# Mutating a minibinder against a NIPSNAP domain-containing protein

The target is a NIPSNAP domain-containing protein from Bacilli: MEVRLTKYRIKEGKSKRVDEWMDMLNENMDKVLIILKNENLYVETMFREKSSDGEFLYWYAIKGREVEVELTEEETNNKNEIIKKHMEFWEECIVPEEQPVINTEVVMIPKNIQEKMN

The starting design is a minibinder of 70 residues: MSALFFDIHDAIQRSGNKELFPLFSKFIRELLEKAKENPGSAKDIFDEPFKEFKQKVKEIIAEEEKKKQQ

The two are predicted to dock like this:
């Protein structure tokens, strides 16, 4: 199990497009959750911050070991379309410039919950 | 989404090799162009190319570390 937080800078003038990006994910949540199961991601959360230093997207994830989960043809097609849109938004909205590394210090998950993540 | 995407990005960031980010951006753009040409595919378009690129990144980083130890 791996817990990670990544910080991305949002490009100037792209705040509304990031709104649309988040809407796309929320509107397709049933399909997104199937993709997370396929990728063995237990939790994925996006946070946005706007300050005098810029606008940032924080990407928090809890990922398990790599597994092979078979998808139907319909689920695979849905995954392809959602991932395509997801990557298109990232390429349009996110500055590729390096951000500081954020290190995971402590992971606190009750044992009965953690057992469902392995 | 796209756990392999995050693995690649994290590896590049931790390596300190900033020249790999333009390479990664180019890879993403090219993959998105291929995805436009193959709509409705029953095969996963993204996983295999991401796995291949991840391996390429690992090899580049390993070569850089080997040179630093000389």
């Amino acid at each position: 199990m791996e817990v990670r937080l990544t910080k991305y800078r949002i490009k100037e003038g792209k705040s509304k497009r990031v709104d649309e990006w988040m809407d796309m994910l929320n509107e397709n949540m049933d399909k997104v959750l199937i993709i997370l199961k396929n990728e063995n991601l237990y939790v994925e959360t996006m946070f946005r911050e706007k300050s005098s230093d810029g606008e940032f997207l924080y990407w928090y994830a809890i990922k398990g070991r790599e597994v092979e989960v078979e998808l139907t043809e319909e689920e695979t097609n849905n995954k392809n379309e959602i991932i395509k849109k997801h990557m298109e938004f990232w390429e349009e909205c996110i500055v590729p410039e390096e951000q500081p590394v954020i290190n995971t210090e402590v992971v606190m998950i009750p044992k009965n919950i953690q057992e469902k993540m392995n | 989404m796209s756990a392999l995407f995050f693995d690649i990005h994290d590896a590049i960031q931790r390596s300190g090799n900033k020249e790999l980010f333009p390479l990664f951006s180019k890879f993403i753009r090219e993959l998105l162009e291929k995805a436009k040409e193959n709509p409705g595919s029953a095969k996963d378009i993204f996983d295999e190319p991401f796995k291949e690129f991840k391996q390429k990144v690992k090899e580049i980083i390993a070569e850089e570390e080997k040179k630093k130890q000389q």

One side of the site is a target helix running through Asn80, Ile83, Lys84, Met87, Trp90 and Glu91. The site also takes in the target's strand residues Arg4, Tyr8 and Trp59, its helical Glu39, and its loop from Pro96 to Asn103. The binder meets this surface with three helices, its amino terminus and the loop before helix 3.

The structures and binding outcomes described here are all computed, not measured. Each mutant is compared with the working design, the best sequence up to that point.

## Leucine 32 to tyrosine, glycine 40 to glutamate, phenylalanine 46 to histidine

With these three mutations, computed binding goes down sharply. The binder's Phe46, in helix 3, lies against target Asn80, Ile83 and Lys84; histidine adds a hydrogen bond to Asn80 but loses Lys84. In helix 2, Tyr32 gives up the leucine's contact with target Glu88, while the binder's Glu40 finds no lasting partner. Poorer nonpolar packing along the target helix is a plausible cause, though no one mutation can be singled out. The starting design is kept.

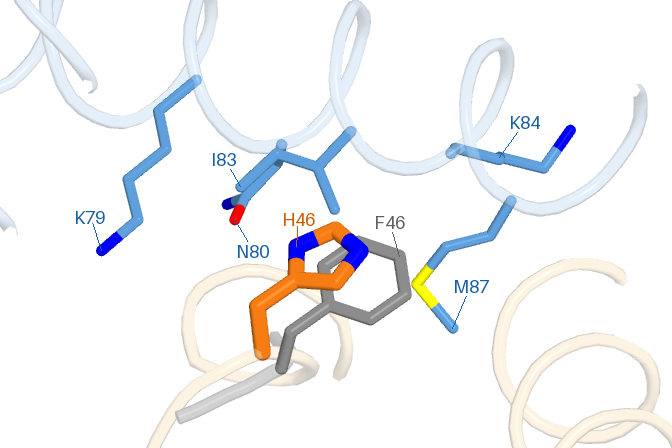
Phenylalanine 46 to histidine, with the old side chain gray, the new one orange, and target residues including Asn80, Ile83 and Lys84 blue. In every panel, a dashed line is a polar contact in that particular model; only those that persist from model to model count as bonds in the text.

## Phenylalanine 6 to tyrosine, histidine 9 to tyrosine, alanine 42 to serine

This mutant is superior by the score and becomes the working design. In binder helix 1, position 6 moves from target Trp59 to Arg4, Thr6 and Val101. Tyr9 keeps the histidine's contact with target Tyr8 and also reaches Trp90 and Pro100. The binder's Ser42 rests on target Glu73, as alanine did. Broader aromatic packing may explain the gain, but the mutations are not tested separately.

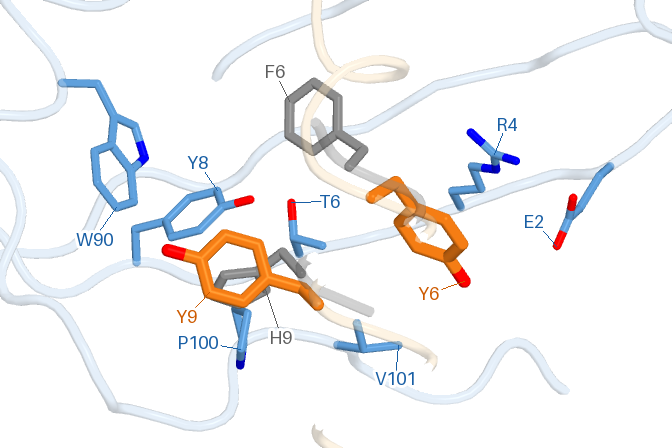
Phenylalanine 6 and histidine 9 to tyrosine, with target Arg4, Thr6, Tyr8, Trp90, Pro100 and Val101.

## Aspartate 10 to glutamate

Glutamate at position 10 leaves computed binding about level and is not kept. The aspartate, in binder helix 1, only grazes target Val101. The longer side chain brings its negative charge near target Glu2 and gains no favorable partner.

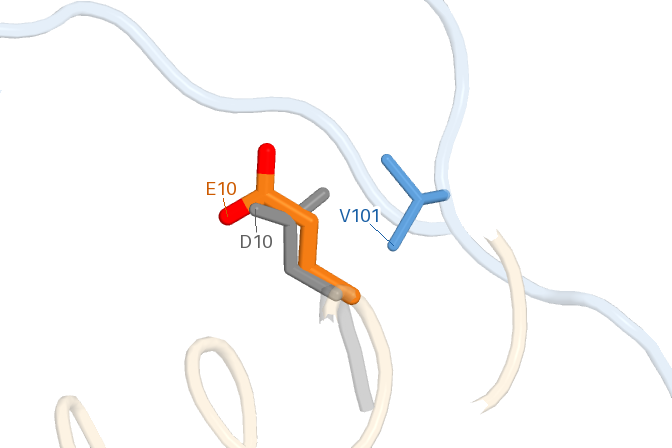
Aspartate 10 to glutamate, beside target Val101.

## Methionine 1 to tyrosine, serine 25 to histidine

Together, these mutations are predicted to diminish binding, and both are dropped. The binder's Met1 sits against target Ile35, Ile82 and His86. Tyrosine trades Ile35 for the target's Leu25, Leu36 and Ile83, and hydrogen-bonds to His86. In binder helix 2, His25 meets target Trp90, Glu91 and Pro96, where serine hardly reached Pro96.

Added contacts therefore need not make a better design. The binder's first two residues lose hydrogen bonds to target Glu39 and Glu44, but the contacts do not clearly explain the decline.

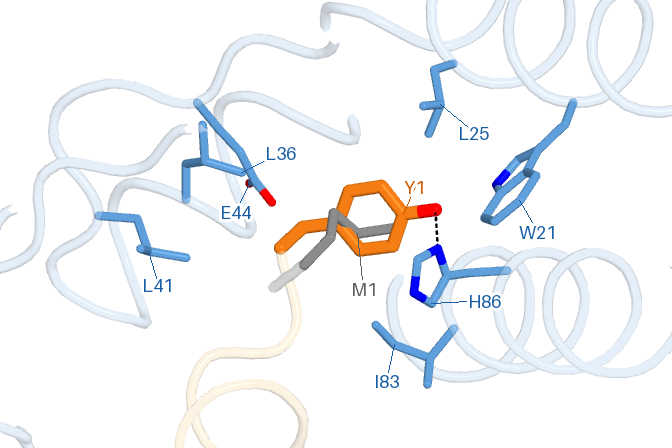
Methionine 1 to tyrosine, among target Leu25, Leu36, Glu44, Ile83 and His86.

## Serine 25 to isoleucine

Computed binding goes up with isoleucine at position 25, and the mutation is carried forward. Where serine only brushed target Pro96, isoleucine packs against both Pro96 and Trp90. A branched hydrocarbon probably suits these largely nonpolar rings better than a small hydroxyl group does. Elsewhere, binder Met1 gains contact with target Leu25 and Val32, and the design improves despite losing amino-terminal hydrogen bonds to target Glu39 and Glu44.

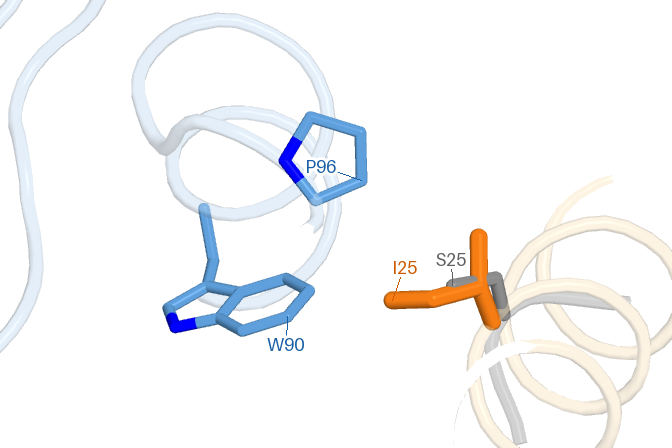
Serine 25 to isoleucine, with target Trp90 and Pro96.

## Serine 2 to alanine

The alanine mutant is about equal by the score, so Ser2 stays. Either residue in this terminal binder loop makes a backbone hydrogen bond to target Glu39. That bond needs no side-chain hydroxyl, which may explain the tolerance.

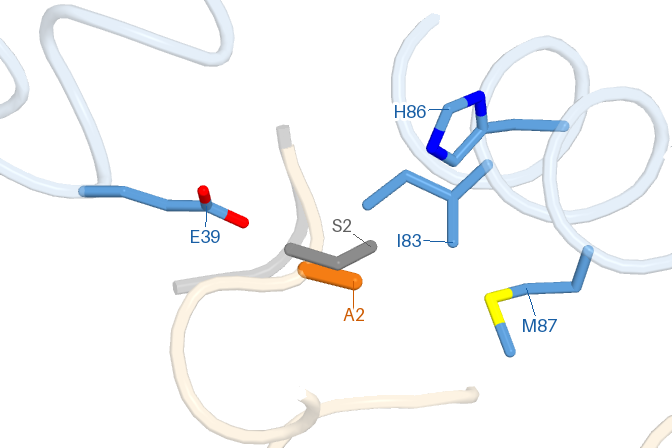
Serine 2 to alanine, near target Glu39, Ile83, His86 and Met87.

## Isoleucine 28 to valine

Shortening isoleucine 28 to valine has little predicted effect on binding, and isoleucine is retained. Both side chains reach from binder helix 2 to target Met87, so the extra carbon appears dispensable.

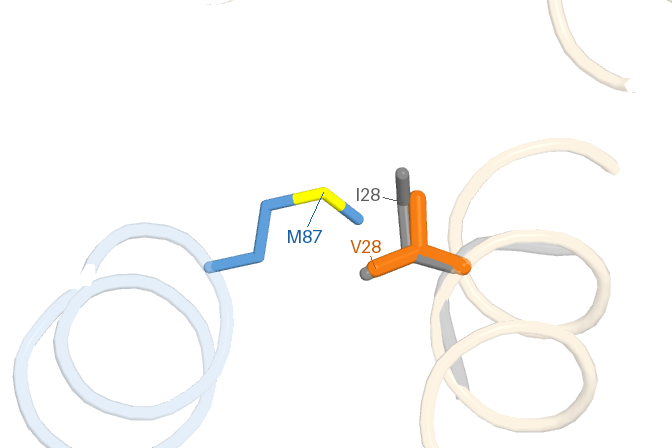
Isoleucine 28 to valine, beside target Met87.

## Lysine 54 to glutamine

Computed binding holds steady with glutamine at position 54, and the working design is unchanged. The lysine, in binder helix 3, makes only glancing contact with target Glu66, and glutamine makes none that persists. This position seems peripheral.

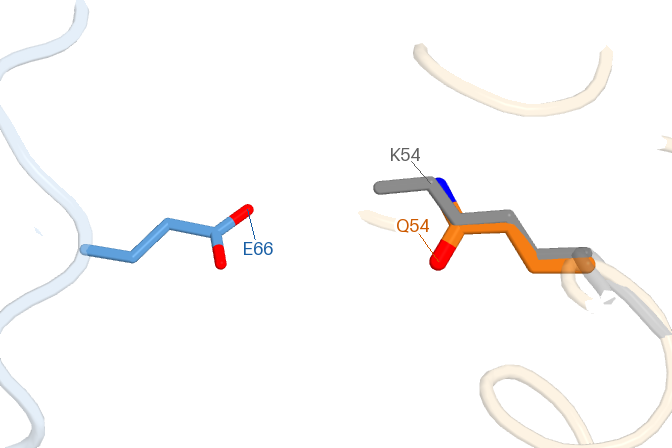
Lysine 54 to glutamine, with target Glu66.

## Alanine 3 to arginine

Arginine at position 3 is neither superior nor inferior by the score and is not adopted. At the start of binder helix 1, alanine touches target Glu39 and Lys63. Arginine extends to the target's Leu41 and Glu66 and hydrogen-bonds to its backbone at Glu39, Asn40 and Gly64. However, binder Asp7 loses its salt bridge to target Arg4, and binder Phe5 leaves target Met87. The gains and losses may cancel.

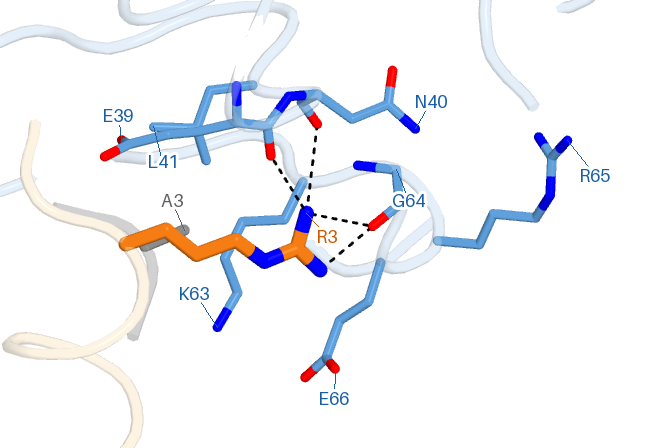
Alanine 3 to arginine, with target Glu39 to Leu41 and Lys63 to Glu66.

## Arginine 29 to lysine, phenylalanine 50 to leucine

This pair is predicted to boost binding, and both mutations enter the working design. Lys29, in binder helix 2, preserves the arginine's salt bridge to target Glu91. In helix 3, the binder's Phe50 scarcely met target Met87, and leucine has no stable target contact.

These local contacts do not explain the gain. The binder may settle differently, since its Ser2 now touches target Ile83, its Tyr9 touches target Trp90, and its Arg14 hydrogen-bonds to the backbone of target Ile102.

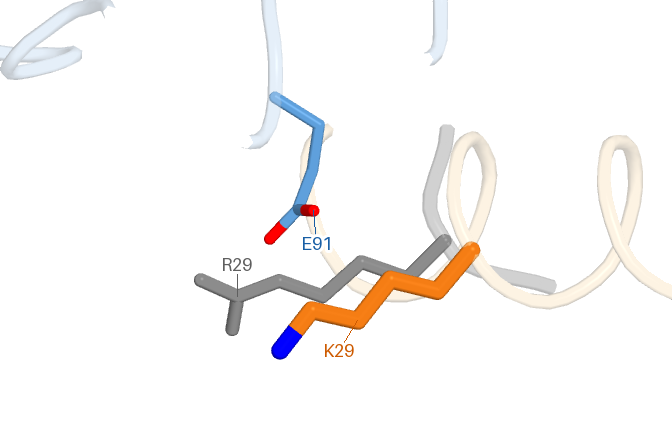
Arginine 29 to lysine, beside target Glu91.

## Serine 2 to alanine, alanine 3 to glutamine, phenylalanine 5 to leucine

The triple mutant is inferior by the score and is set aside. The binder's Ala2 keeps the serine's contacts, while its Gln3 shifts its packing from target Glu39 to Leu41. In binder helix 1, Phe5 spans target Met87 and Trp90, whereas leucine reaches only Trp90. Because earlier single mutations at positions 2 and 3 were tolerated, loss of the ring is the likeliest cause, though it is not isolated.

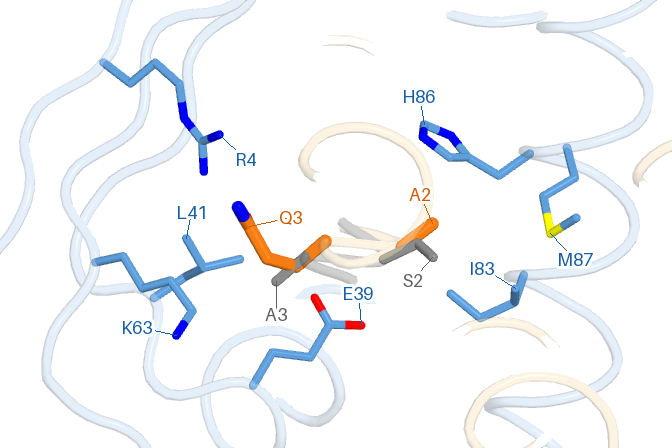
Alanine 3 to glutamine and serine 2 to alanine, near target Glu39, Leu41, Lys63 and Ile83.

## Tyrosine 9 to phenylalanine, lysine 36 to glycine, aspartate 44 to phenylalanine

Computed binding goes down steeply with this combination, which is discarded. Without its hydroxyl, binder residue 9 loses the hydrogen bond to the backbone of target Pro96, and it no longer touches target Thr6. In the binder's loop, Phe44 cannot replace the aspartate's salt bridge to target Lys79. The binder's Lys36 had little target contact, but glycine may loosen helix 2. Any of these could contribute.

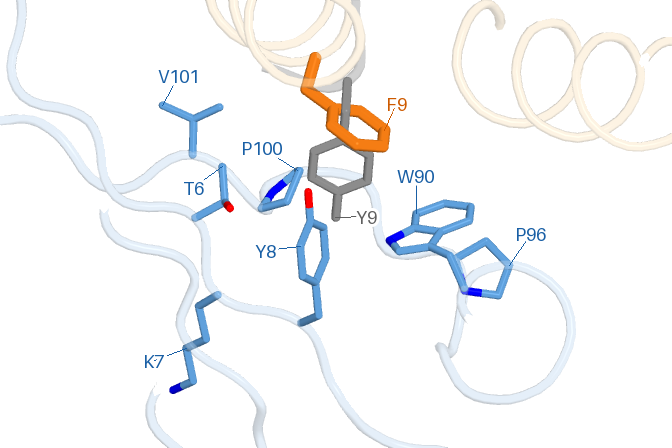
Tyrosine 9 to phenylalanine, among target Thr6, Tyr8, Trp90, Pro96 and Pro100.

## Leucine 31 to proline

Proline at position 31 is predicted to diminish binding greatly, so leucine stays. Leucine merely skims target Met87, and losing that contact seems too small a cause. Proline lacks the backbone amide hydrogen that a helix needs and probably distorts binder helix 2. Consistent with a wider disturbance, binder Met1 loses target Ile82 and Ile83.

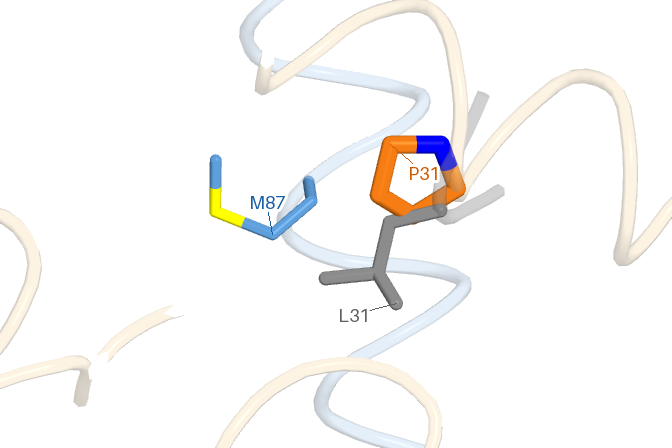
Leucine 31 to proline, near target Met87.

## Tyrosine 6 to leucine, arginine 14 to glycine, leucine 32 to phenylalanine

By the score this mutant is far inferior, and it is not kept. The binder's Leu6 retains target Trp59 but lacks the tyrosine's packing against Tyr8 and hydrogen bond to His86. Gly14 gives up the arginine's hold on target Val101, Ile102 and Asn103, and may weaken binder helix 1. The binder's Phe32 exchanges target Lys84 for Glu91. The decline may reflect several of these losses together.

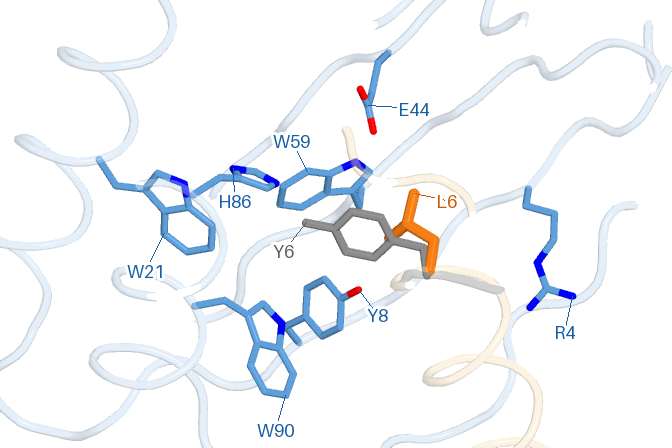
Tyrosine 6 to leucine, with target residues including Tyr8, Trp59 and His86.

## Leucine 4 to asparagine

Asparagine at position 4 leaves predicted binding essentially unchanged, and leucine remains. This helix 1 position lies largely outside the interface: leucine has no consistent target partner, and asparagine only just reaches target Glu66.

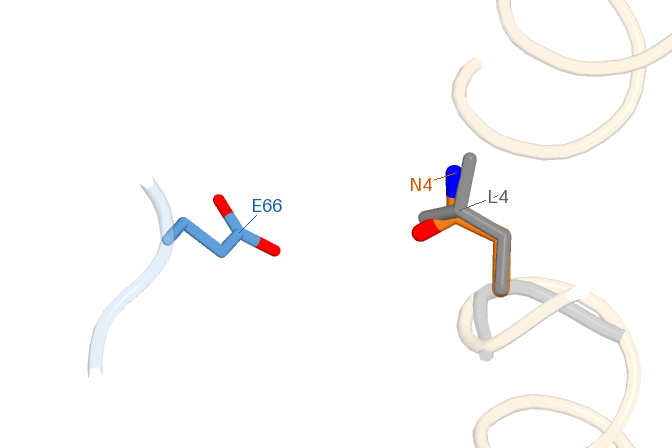
Leucine 4 to asparagine, near target Glu66.

## Phenylalanine 5 to valine, phenylalanine 21 to tryptophan, phenylalanine 46 to leucine

Replacing these three phenylalanines sends computed binding far down, so all three stay. The binder's Val5 keeps target Met87 but loses Trp90. Its Trp21 keeps target Pro96 but loses Glu97, and its Leu46 keeps target Asn80 and Ile83 but loses Lys84 and Met87. Packing thins on every binder helix, which plausibly accounts for the drop without showing which position matters most.

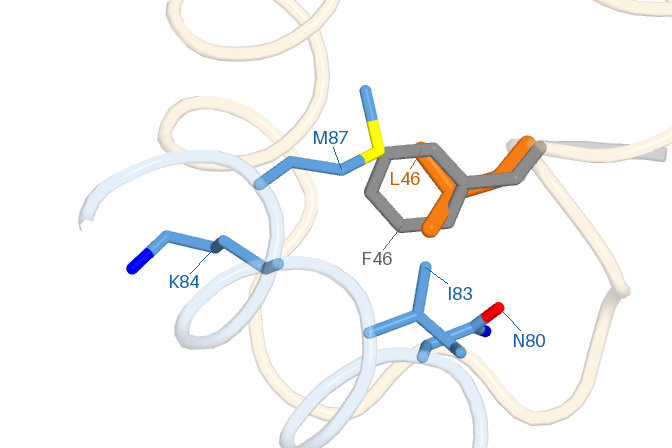
Phenylalanine 46 to leucine, with target Asn80, Ile83, Lys84 and Met87.

## Lysine 29 to tyrosine

Tyrosine at position 29 is predicted to diminish binding, and lysine is retained. The lysine forms a salt bridge with target Glu91, whereas tyrosine finds no steady partner. Arginine made the same bridge, suggesting that positive charge suits this position. The salt bridge from binder Asp44 to target Lys79 also disappears.

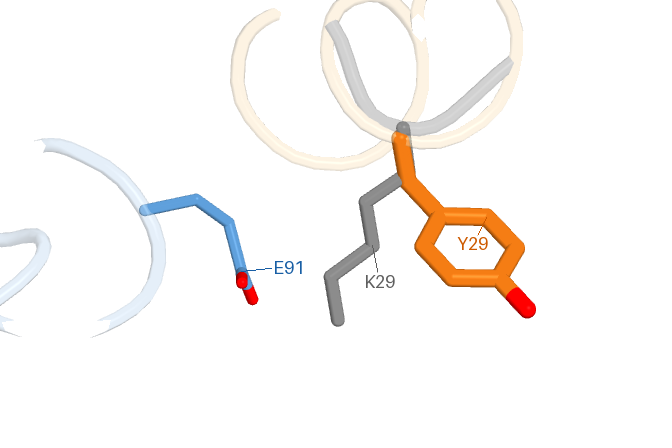
Lysine 29 to tyrosine, beside target Glu91.

## The final design and what the target favors

The best design overall is the working design that emerges from arginine 29 to lysine and phenylalanine 50 to leucine: MSALFYDIYDAIQRSGNKELFPLFIKFIKELLEKAKENPGSSKDIFDEPLKEFKQKVKEIIAEEEKKKQQ

It also carries phenylalanine 6 to tyrosine, histidine 9 to tyrosine, serine 25 to isoleucine and alanine 42 to serine. It is far superior to the starting design by the score, and its interface is predicted with confidence.

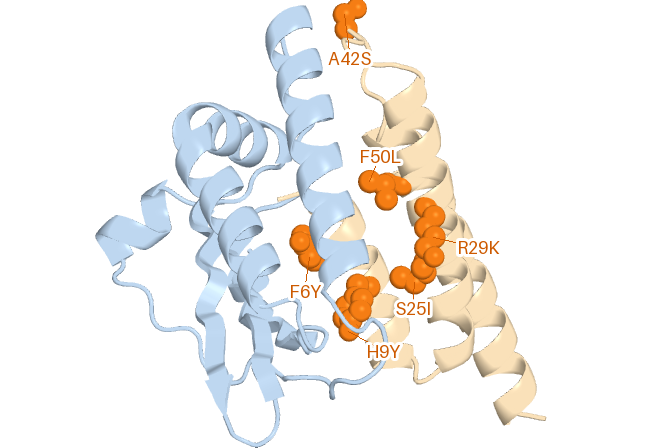
The final complex, with the target pale blue, the binder pale orange and side chains that differ from the start as orange spheres.

The clearest predicted preferences come from single mutations: a nonpolar side chain such as isoleucine at binder position 25, against target Trp90 and Pro96, and a positive charge at 29, opposite target Glu91.

Combined mutations give less certain support to the rest. They favor tyrosines at binder positions 6 and 9, which pack around target Tyr8 and hydrogen-bond to target His86 and the Pro96 backbone. They also favor the binder's nonpolar Phe5, Leu32 and Phe46 along the target helix bearing Met87, its Arg14 and Phe21 on the target loop, and its Asp44 opposite target Lys79. Binder positions 2, 3, 4, 10, 28 and 54 tolerate the single mutations tried, without benefit.

The predictions argue against proline within helix 2 and against removing the charge at 29. More tentatively, they disfavor glycine in the helices, aromatic residues at 32, and smaller replacements for the phenylalanines at 5 and 46.